# Fitting a minibinder to cytochrome c oxidase assembly factor 6

The binder covers a mostly helical surface of cytochrome c oxidase assembly factor 6 from Microbotryum. A patch of aromatic side chains, bordered by arginines, leads into a long helical stretch of leucines and polar residues. The binder has 90 residues and three helices. All structures and binding effects here are computational predictions, with no experimental measurement behind them.

Target sequence: MWPFSSSSSTSTASTSTSALPAGSPSSIPDRSARQACWDHRDAYFGCLEKNGVIVPGAEKEKGLCQNEREGYEARCAQSWVDYFNKRRLLQLRQDRMNAQQAEQLKAQGGIQR

Starting binder: DNQQAPPAPAQEELQFRQEDLIMQQEFQMMISMLQKQPMSREHRQRVQNIIERYKKRFEAVRSDEGLSVQEYKRKKQELLERMFEEAFDD

In silico complex, binder last:
Amino acid sequence: MWPFSSSSSTSTASTSTSALPAGSPSSIPDRSARQACWDHRDAYFGCLEKNGVIVPGAEKEKGLCQNEREGYEARCAQSWVDYFNKRRLLQLRQDRMNAQQAEQLKAQGGIQR
Amino acid sequence: DNQQAPPAPAQEELQFRQEDLIMQQEFQMMISMLQKQPMSREHRQRVQNIIERYKKRFEAVRSDEGLSVQEYKRKKQELLERMFEEAFDD
């Protein structure tokens, strides 16, 4: 049970707005467009995780996750794609370092009694 | 001198210190991304106020001595997601 937000999340207004107009640099993406970007981001990152890919883009050589990547890059502004990719890479590198440090401390033997 | 604490406090403190450094980098990456967005002057003003508010919220999480490393990571992620949503909610 992870819906911590049993009622603290905002209630969604139903919206059936068309996609953001192309070539509109000053307009802010509406909620529907932002949600589509996030959904496709999650699908792409989920595919990367299933295939053990840490660096976004490395999967291209093996022909993996192409549909997910194309949907993600089509729905999200480039600066958002850059941000999400870098943030994912940063966190995954840290997780790897933490796992290695835990193994090293364990291998030193717990002589601390 | 015998601490019967759960697994290695020294190990957990090391991970916390490293997660704290990562949090600072993630916050700065968010700010940099927001500053690159094409926005109206009014929207950019709102984003500046949001940045200042979330700086205080991150400091509060950082200063909370009762958090485990896992709770710290979770709260950090929630704040980053809320900050992103708030910055573009217009």
């Amino acid at each position: 049970m992870w819906p911590f937000s049993s009622s603290s999340s905002t209630s969604t207004a139903s919206t059936s707005t068309s996609a953001l107009p192309a070539g509109s640099p000053s307009s802010i993406p509406d909620r529907s467009a932002r949600q589509a970007c996030w959904d496709h981001r999650d699908a792409y990152f989920g595919c990367l995780e299933k295939n053990g890919v840490i660096v976004p883009g490395a999967e291209k050589e093996k022909g993996l996750c192409q549909n997910e990547r194309e949907g993600y890059e089509a729905r999200c502004a480039q600066s958002w794609v850059d941000y999400f990719n870098k943030r994912r890479l940063l966190q995954l590198r840290q997780d790897r370092m933490n796992a290695q440090q835990a193994e090293q401390l364990k291998a030193q033997g717990g002589i601390q009694r | 001198d015998n601490q019967q604490a759960p697994p290695a406090p020294a190990q957990e403190e090391l991970q916390f210190r490293q997660e704290d450094l990562i949090m600072q980098q993630e916050f700065q990456m968010m700010i940099s991304m927001l500053q690159k967005q094409p926005m109206s002057r009014e929207h950019r003003q709102r984003v500046q106020n949001i940045i200042e508010r979330y700086k205080k919220r991150f400091e509060a999480v950082r200063s909370d001595e009762g958090l485990s490393v896992q709770e710290y990571k979770r709260k950090k992620q929630e704040l980053l997601e809320r900050m992103f949503e708030e910055a573009f909610d217009d």

Each variant is compared with the parent sequence, the best design up to that point. Changes are always made in the binder.

## The middle of helix 1 and the end of helix 3

What follows from Q to N at position 18 and M to A at position 29? In helix 1, Q18 hydrogen-bonds to target Q94, and M29 lies against target Y83, K86 and R87.

Result: The pair is predicted to be harmless but no help, so the parent stays. N18 rests on Q94 without the hydrogen bond, and A29 no longer reaches R87. Either these losses matter little here or the changes offset each other.

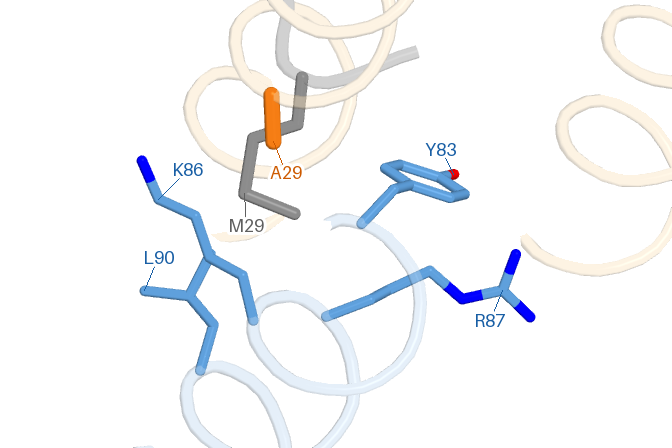
M to A at position 29 beside target Y83, K86, R87 and L90, with the old side chain gray, the new one orange and target residues blue. Dashes in these pictures mark polar contacts in a single prediction; the description keeps to bonds found in a majority of the models.

How does helix 3 take R to L at position 74, L to P at 80, E to F at 81 and F to W at 88? R74 has no steady partner, L80 grazes target Y83 and R87, and E81 forms a salt bridge with R87. F88 sits on target R34 and W80, with a backbone hydrogen bond to R34.

Result: The predicted effect is strongly negative, and the binder cannot be placed reliably. Proline may disrupt the helix, and phenylalanine cannot replace a salt bridge, but no single cause is isolated.

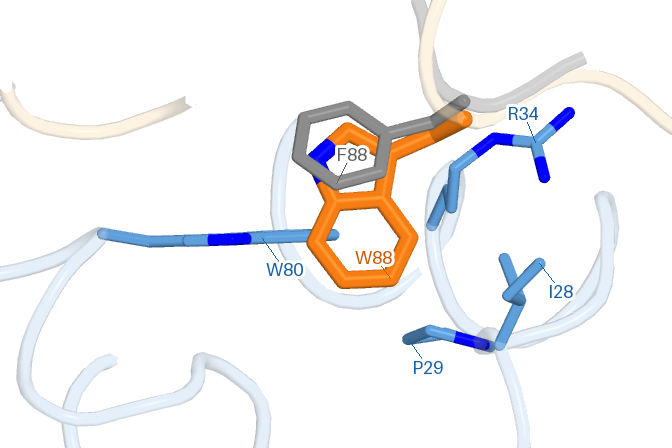
F to W at position 88, with the variant laid onto the parent's pose, near target I28, R34 and W80.

What about E to T at position 26, M to Y at 29 and D to Q at 89? E26 brushes target Y83, R87, L90 and Q91, M29 lies on Y83, K86 and R87, and D89, in the tail, pairs with target R31.

Result: This variant is predicted to bind far more weakly, with no dependable placement. Removing acids near arginines may be costly, and a rigid tyrosine may not fit where a flexible methionine does.

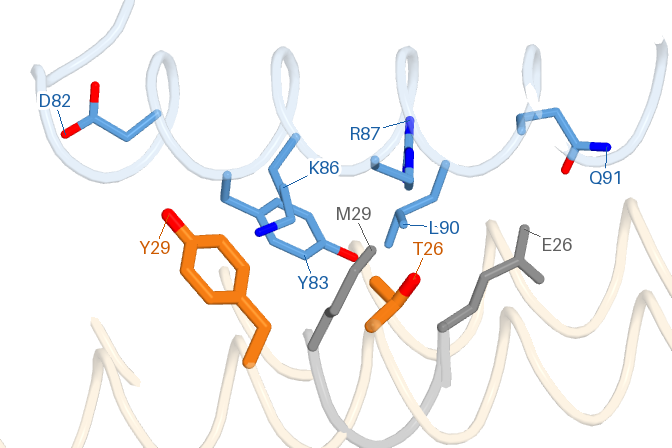
M to Y at position 29 and E to T at 26, near target Y83, K86, R87 and L90.

How does the binder fare with M to V at position 29, Q to E at 37 and S to T at 40? M29 spans target Y83, K86 and R87. In the loop after helix 1, Q37 hydrogen-bonds to target S79 and W80, while S40 has no lasting contact.

Result: The modelled interface deteriorates. E37 keeps both hydrogen bonds, T40 stays free, and V29 misses R87. Alanine also misses R87 in a harmless variant, so valine's poor suitability for helices or the new charge at 37 may matter more.

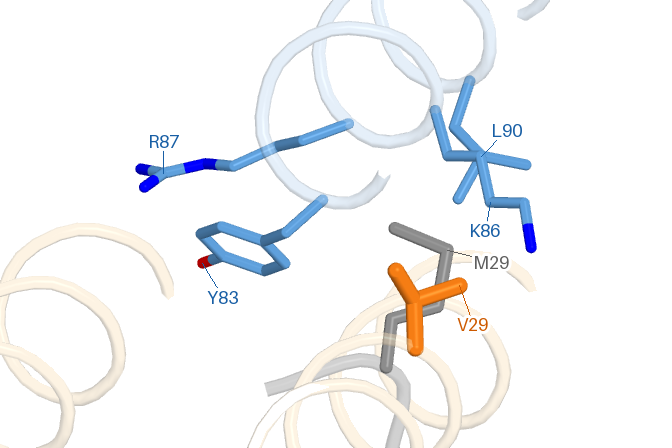
M to V at position 29 beside target Y83, K86, R87 and L90.

## Along the target's long helix

What if Q to N at position 18 comes with M to L at 30? Q18 hydrogen-bonds to target Q94, and M30 rests on target Y83.

Result: The pair is predicted to be helpful and becomes the parent sequence. N18 lies against Q94 and hydrogen-bonds to target N98, while L30 keeps the Y83 contact. The shorter amide may suit N98, and leucine may pack more neatly on the ring, though neither change is tested alone.

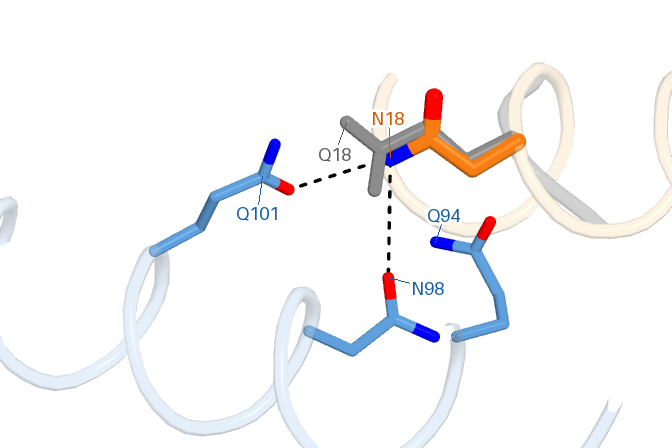
Q to N at position 18 among target Q94, N98 and Q101.

How does helix 1 respond to A to Q at position 10, L to I at 14, I to L at 22 and E to Q at 26? A10 has no regular partner, and L14 just reaches target Q101. I22 sits on target L90 and Q94, and E26 lies along target R87.

Result: The modelled interface improves, and all four changes carry forward. L22 adds target Q91 to its contacts, and Q26 adds a hydrogen bond to the backbone of R87. Since Q10 and I14 make no steady contact, positions 22 and 26 are the likelier contributors.

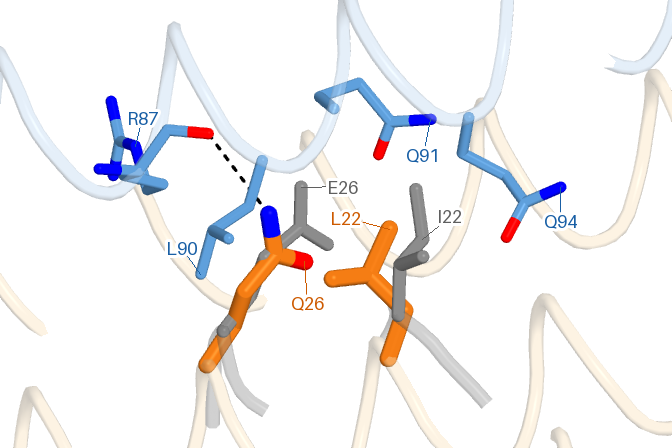
I to L at position 22 and E to Q at 26, against target R87, L90, Q91 and Q94.

What comes of Q to L at position 11, Q to M at 77 and L to Y at 80? Q11, early in helix 1, touches target L105. In helix 3, Q77 hydrogen-bonds to target Q91, and L80 skims Y83 and R87.

Result: The variant is predicted to bind more tightly and is the new parent. L11 covers target A102 and L105, M77 lies on R87 and Q91, and Y80 leans on R87. Together, the added nonpolar contacts plausibly outweigh the lost hydrogen bond, as an arginine's long side chain also offers a surface for packing.

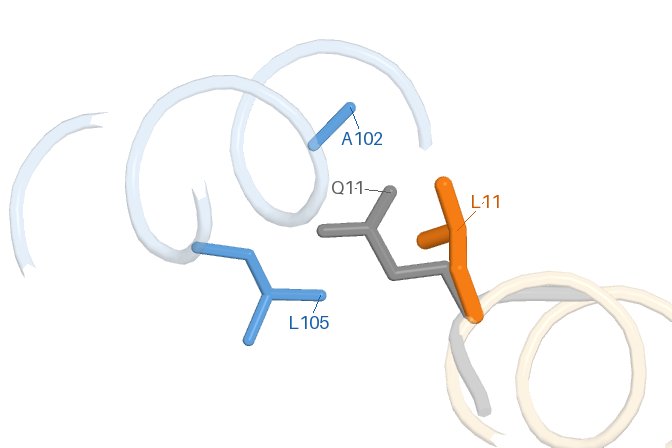
Q to L at position 11 beside target A102 and L105, with the old binder laid onto the new pose.

What is the effect of M to A at position 29, K to R at 76 and E to L at 85? M29 now touches target L90 as well as Y83, K86 and R87. K76 hydrogen-bonds to target Q91, and E85 rests on target W38.

Result: These changes are predicted to be harmful. R76 and L85 keep their partners, but A29 loses R87 and L90. The binder shifts, and its Q25 and M77 leave L90 and Q91 respectively. M29 may matter more in this parent than at the start, or the other changes may be responsible.

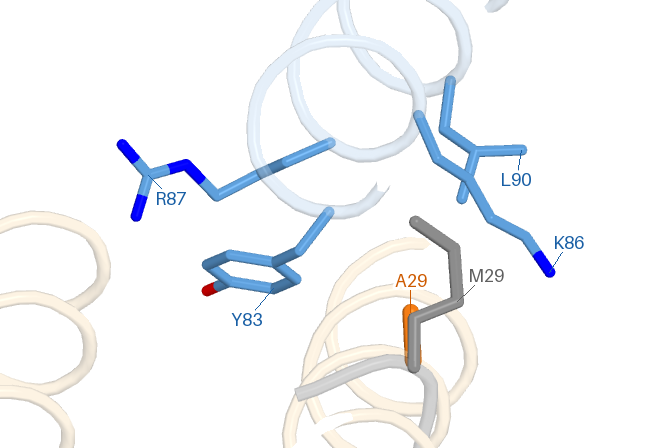
M to A at position 29 near target Y83, K86, R87 and L90.

What happens with L to M at position 11, E to A at 19, Q to R at 26 and L to E at 30? L11 covers target A102 and L105, and E19 hydrogen-bonds to target Q91 while close to the like-charged D95. Q26 bonds to the backbone of target R87, and L30 sits on Y83.

Result: The predicted effect is sharply negative, leaving the binder's placement uncertain. Plausible causes include a positive charge facing R87 and an acid pressed against the Y83 ring.

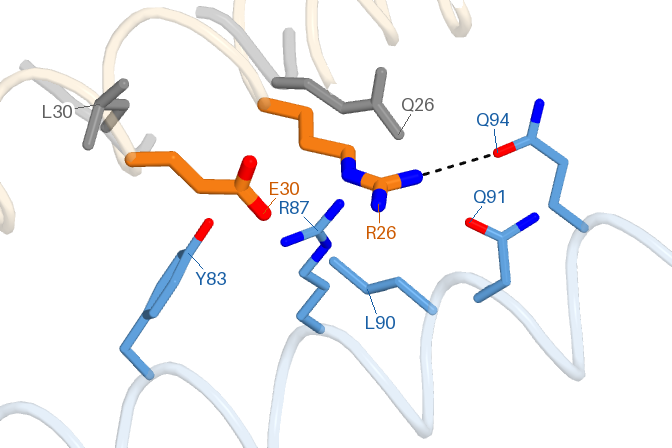
Q to R at position 26 and L to E at 30, near target Y83, R87, L90 and Q91.

## The aromatic patch

What do two added hydroxyls do, with F to Y at both positions 84 and 88? Binder F84 nestles among the target's W38, W80, Y83 and F84. Binder F88 lies on target I28, R34 and W80, with its backbone bond to R34.

Result: The variant is predicted to bind more weakly. Y84 trades Y83 for R34, and Y88 keeps only its packing on R34. Binder L30, M33 and L34 gain contact with W80, while M29 loses R87. The patch may have little room for a polar tip on one or both rings.

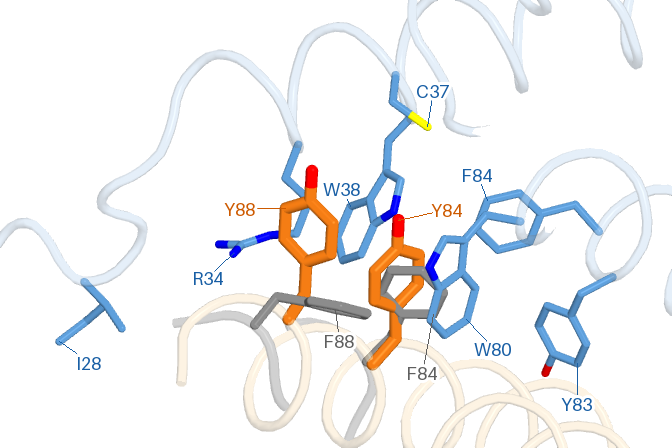
F to Y at positions 84 and 88 among target I28, R34, W38, W80, Y83 and F84.

How do M to A at position 33, Q to G at 37 and E to N at 81 play out? M33 touches target Y83, Q37 hydrogen-bonds to target S79, and E81 forms salt bridges with target R41 and R87.

Result: The modelled interface deteriorates badly. A33 hardly reaches Y83, G37 loses S79, and N81 keeps only a hydrogen bond to R87. Binder N18, Q25 and M29 also lose contacts. Giving up charge pairing and packing together probably loosens the whole fit.

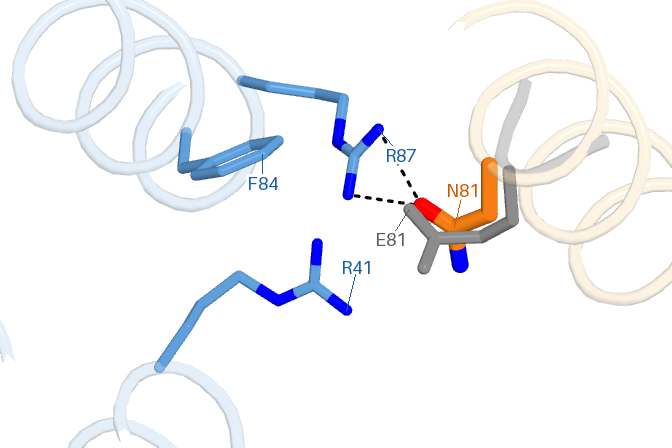
E to N at position 81 beside target R41, F84 and R87.

## Polar contacts and the packing beside them

What follows from E to K at position 19, L to T at 22, Q to N at 26 and K to N at 73? E19 bonds to target Q91 near D95, and L22 covers L90, Q91 and Q94. Q26 bonds to the backbone of R87, and K73 pairs with D95.

Result: The set is predicted to be very harmful. K19 finds no partner, T22 retains only L90, N26 loses the backbone bond, and N73 swaps its salt bridge for a hydrogen bond to Q91. The binder shifts, exchanging contacts further along helix 1. The shorter side chains probably cannot span the same gaps.

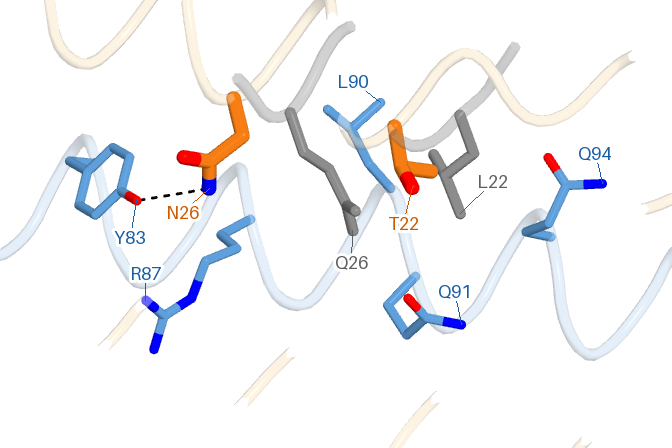
L to T at position 22 and Q to N at 26, near target R87, L90, Q91 and Q94.

What about E to D at positions 19 and 85, with M to A at 29 and 33? E19 bonds to target Q91, and E85 rests on W38. Both methionines touch target Y83, with M29 also reaching K86, R87 and L90.

Result: Predicted binding is much weaker. D19 only grazes Q91, A29 keeps just Y83, and A33 has no steady contact. D85 stays on W38 and gains salt bridges with target R31 and R34, and binder L30 and L34 reach W80, but these gains apparently cannot make up for the losses.

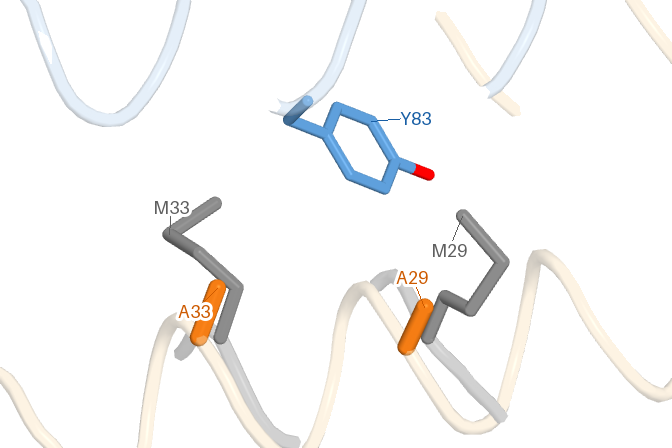
M to A at positions 29 and 33 beside target Y83, with the old binder laid onto the new pose.

How does the design take N to Y at position 18, P to T at 38, F to W at 84 and D to K at 89? N18 lies on target Q94 and hydrogen-bonds to N98 and Q101, while P38, in a loop, has no steady contact. Binder F84 sits in the aromatic patch, and D89 pairs with target R31 and R34.

Result: The predicted effect is heavily negative, and no trustworthy complex emerges. Larger rings may crowd their sites, and K89 would bring a positive charge toward the arginines.

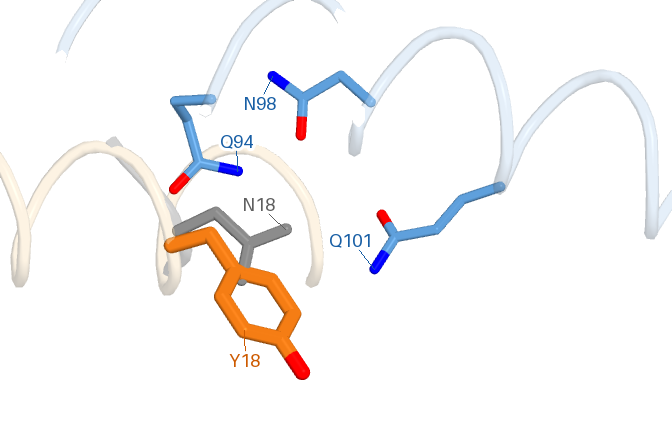
N to Y at position 18, with the variant laid onto the parent's pose, near target Q94, N98 and Q101.

What do M to A at position 33 and K to R at 76 do together? M33 rests on target Y83, and K76 hydrogen-bonds to target Q91.

Result: The modelled interface deteriorates. A33 touches target W80 in place of Y83, and binder Q37 also meets W80. R76 keeps the hydrogen bond, but binder M77 loses Q91, as in the earlier variant with R76. Crowding by arginine or thinner cover over Y83 could be responsible.

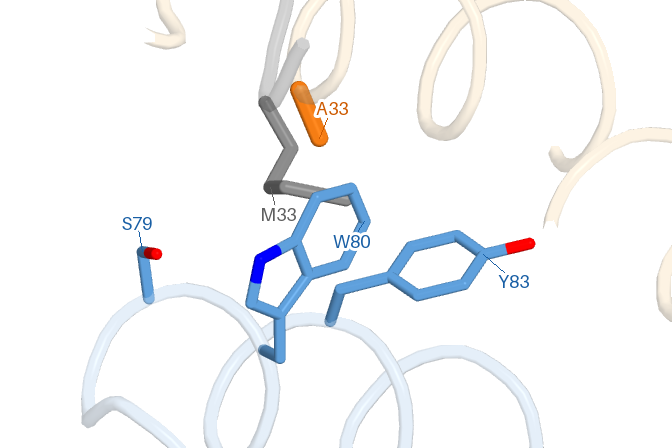
M to A at position 33 beside target S79, W80 and Y83.

What comes of D to Q at position 1, N to R at 49 and R to K at 57? The first is at the binder's N terminus and the others are in helix 2, and none steadily touches the target.

Result: The changes are predicted to be harmless, with no clear gain, so the parent stays. The new side chains also stay clear of the target, which likely explains this.

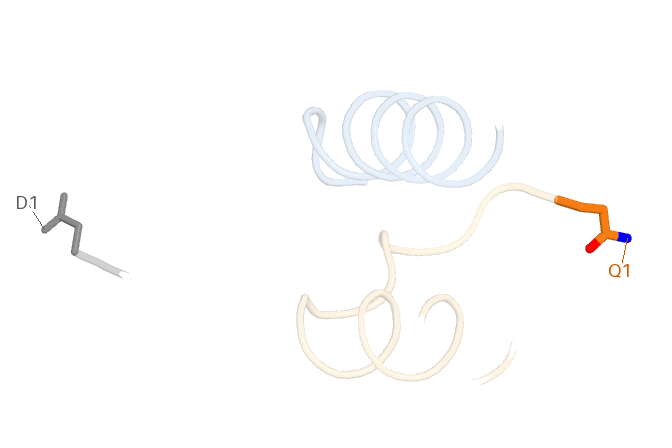
D to Q at position 1, with the old binder laid onto the new pose and no target residue close enough to draw.

## The whole interface

The best design is the variant that introduces L11, M77 and Y80, and it also carries Q10, I14, N18, L22, Q26 and L30. It is predicted to bind far more tightly than the start, with a confidently modelled interface.

Final binder: DNQQAPPAPQLEEIQFRNEDLLMQQQFQMLISMLQKQPMSREHRQRVQNIIERYKKRFEAVRSDEGLSVQEYKRKKMELYERMFEEAFDD

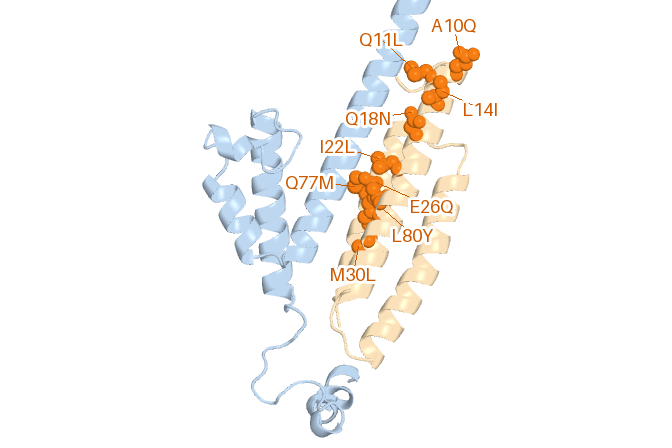
The final complex, with the target pale blue, the binder pale orange and side chains that differ from the start shown as orange spheres.

Because the changes come in groups, the preferences at single positions are inferences. The predictions favor nonpolar side chains along helix 1: leucine at 11 for target A102 and L105, leucine at 22 for L90, and M29, L30 and M33 around Y83. Between them, asparagine at 18 reaches target N98 and Q101, and glutamine at 26 reaches the backbone of R87.

In helix 3, they favor phenylalanines at 84 and 88 on the aromatic patch, with M77 and Y80 against target R87. Acids at 81 and 89 meet the target's arginines, while lysines at 73 and 76 meet D95 and Q91.

The predictions argue against shrinking the side chains that cover Y83 and L90, enlarging the two phenylalanines, putting proline in helix 3, or placing positive charges opposite the target's arginines.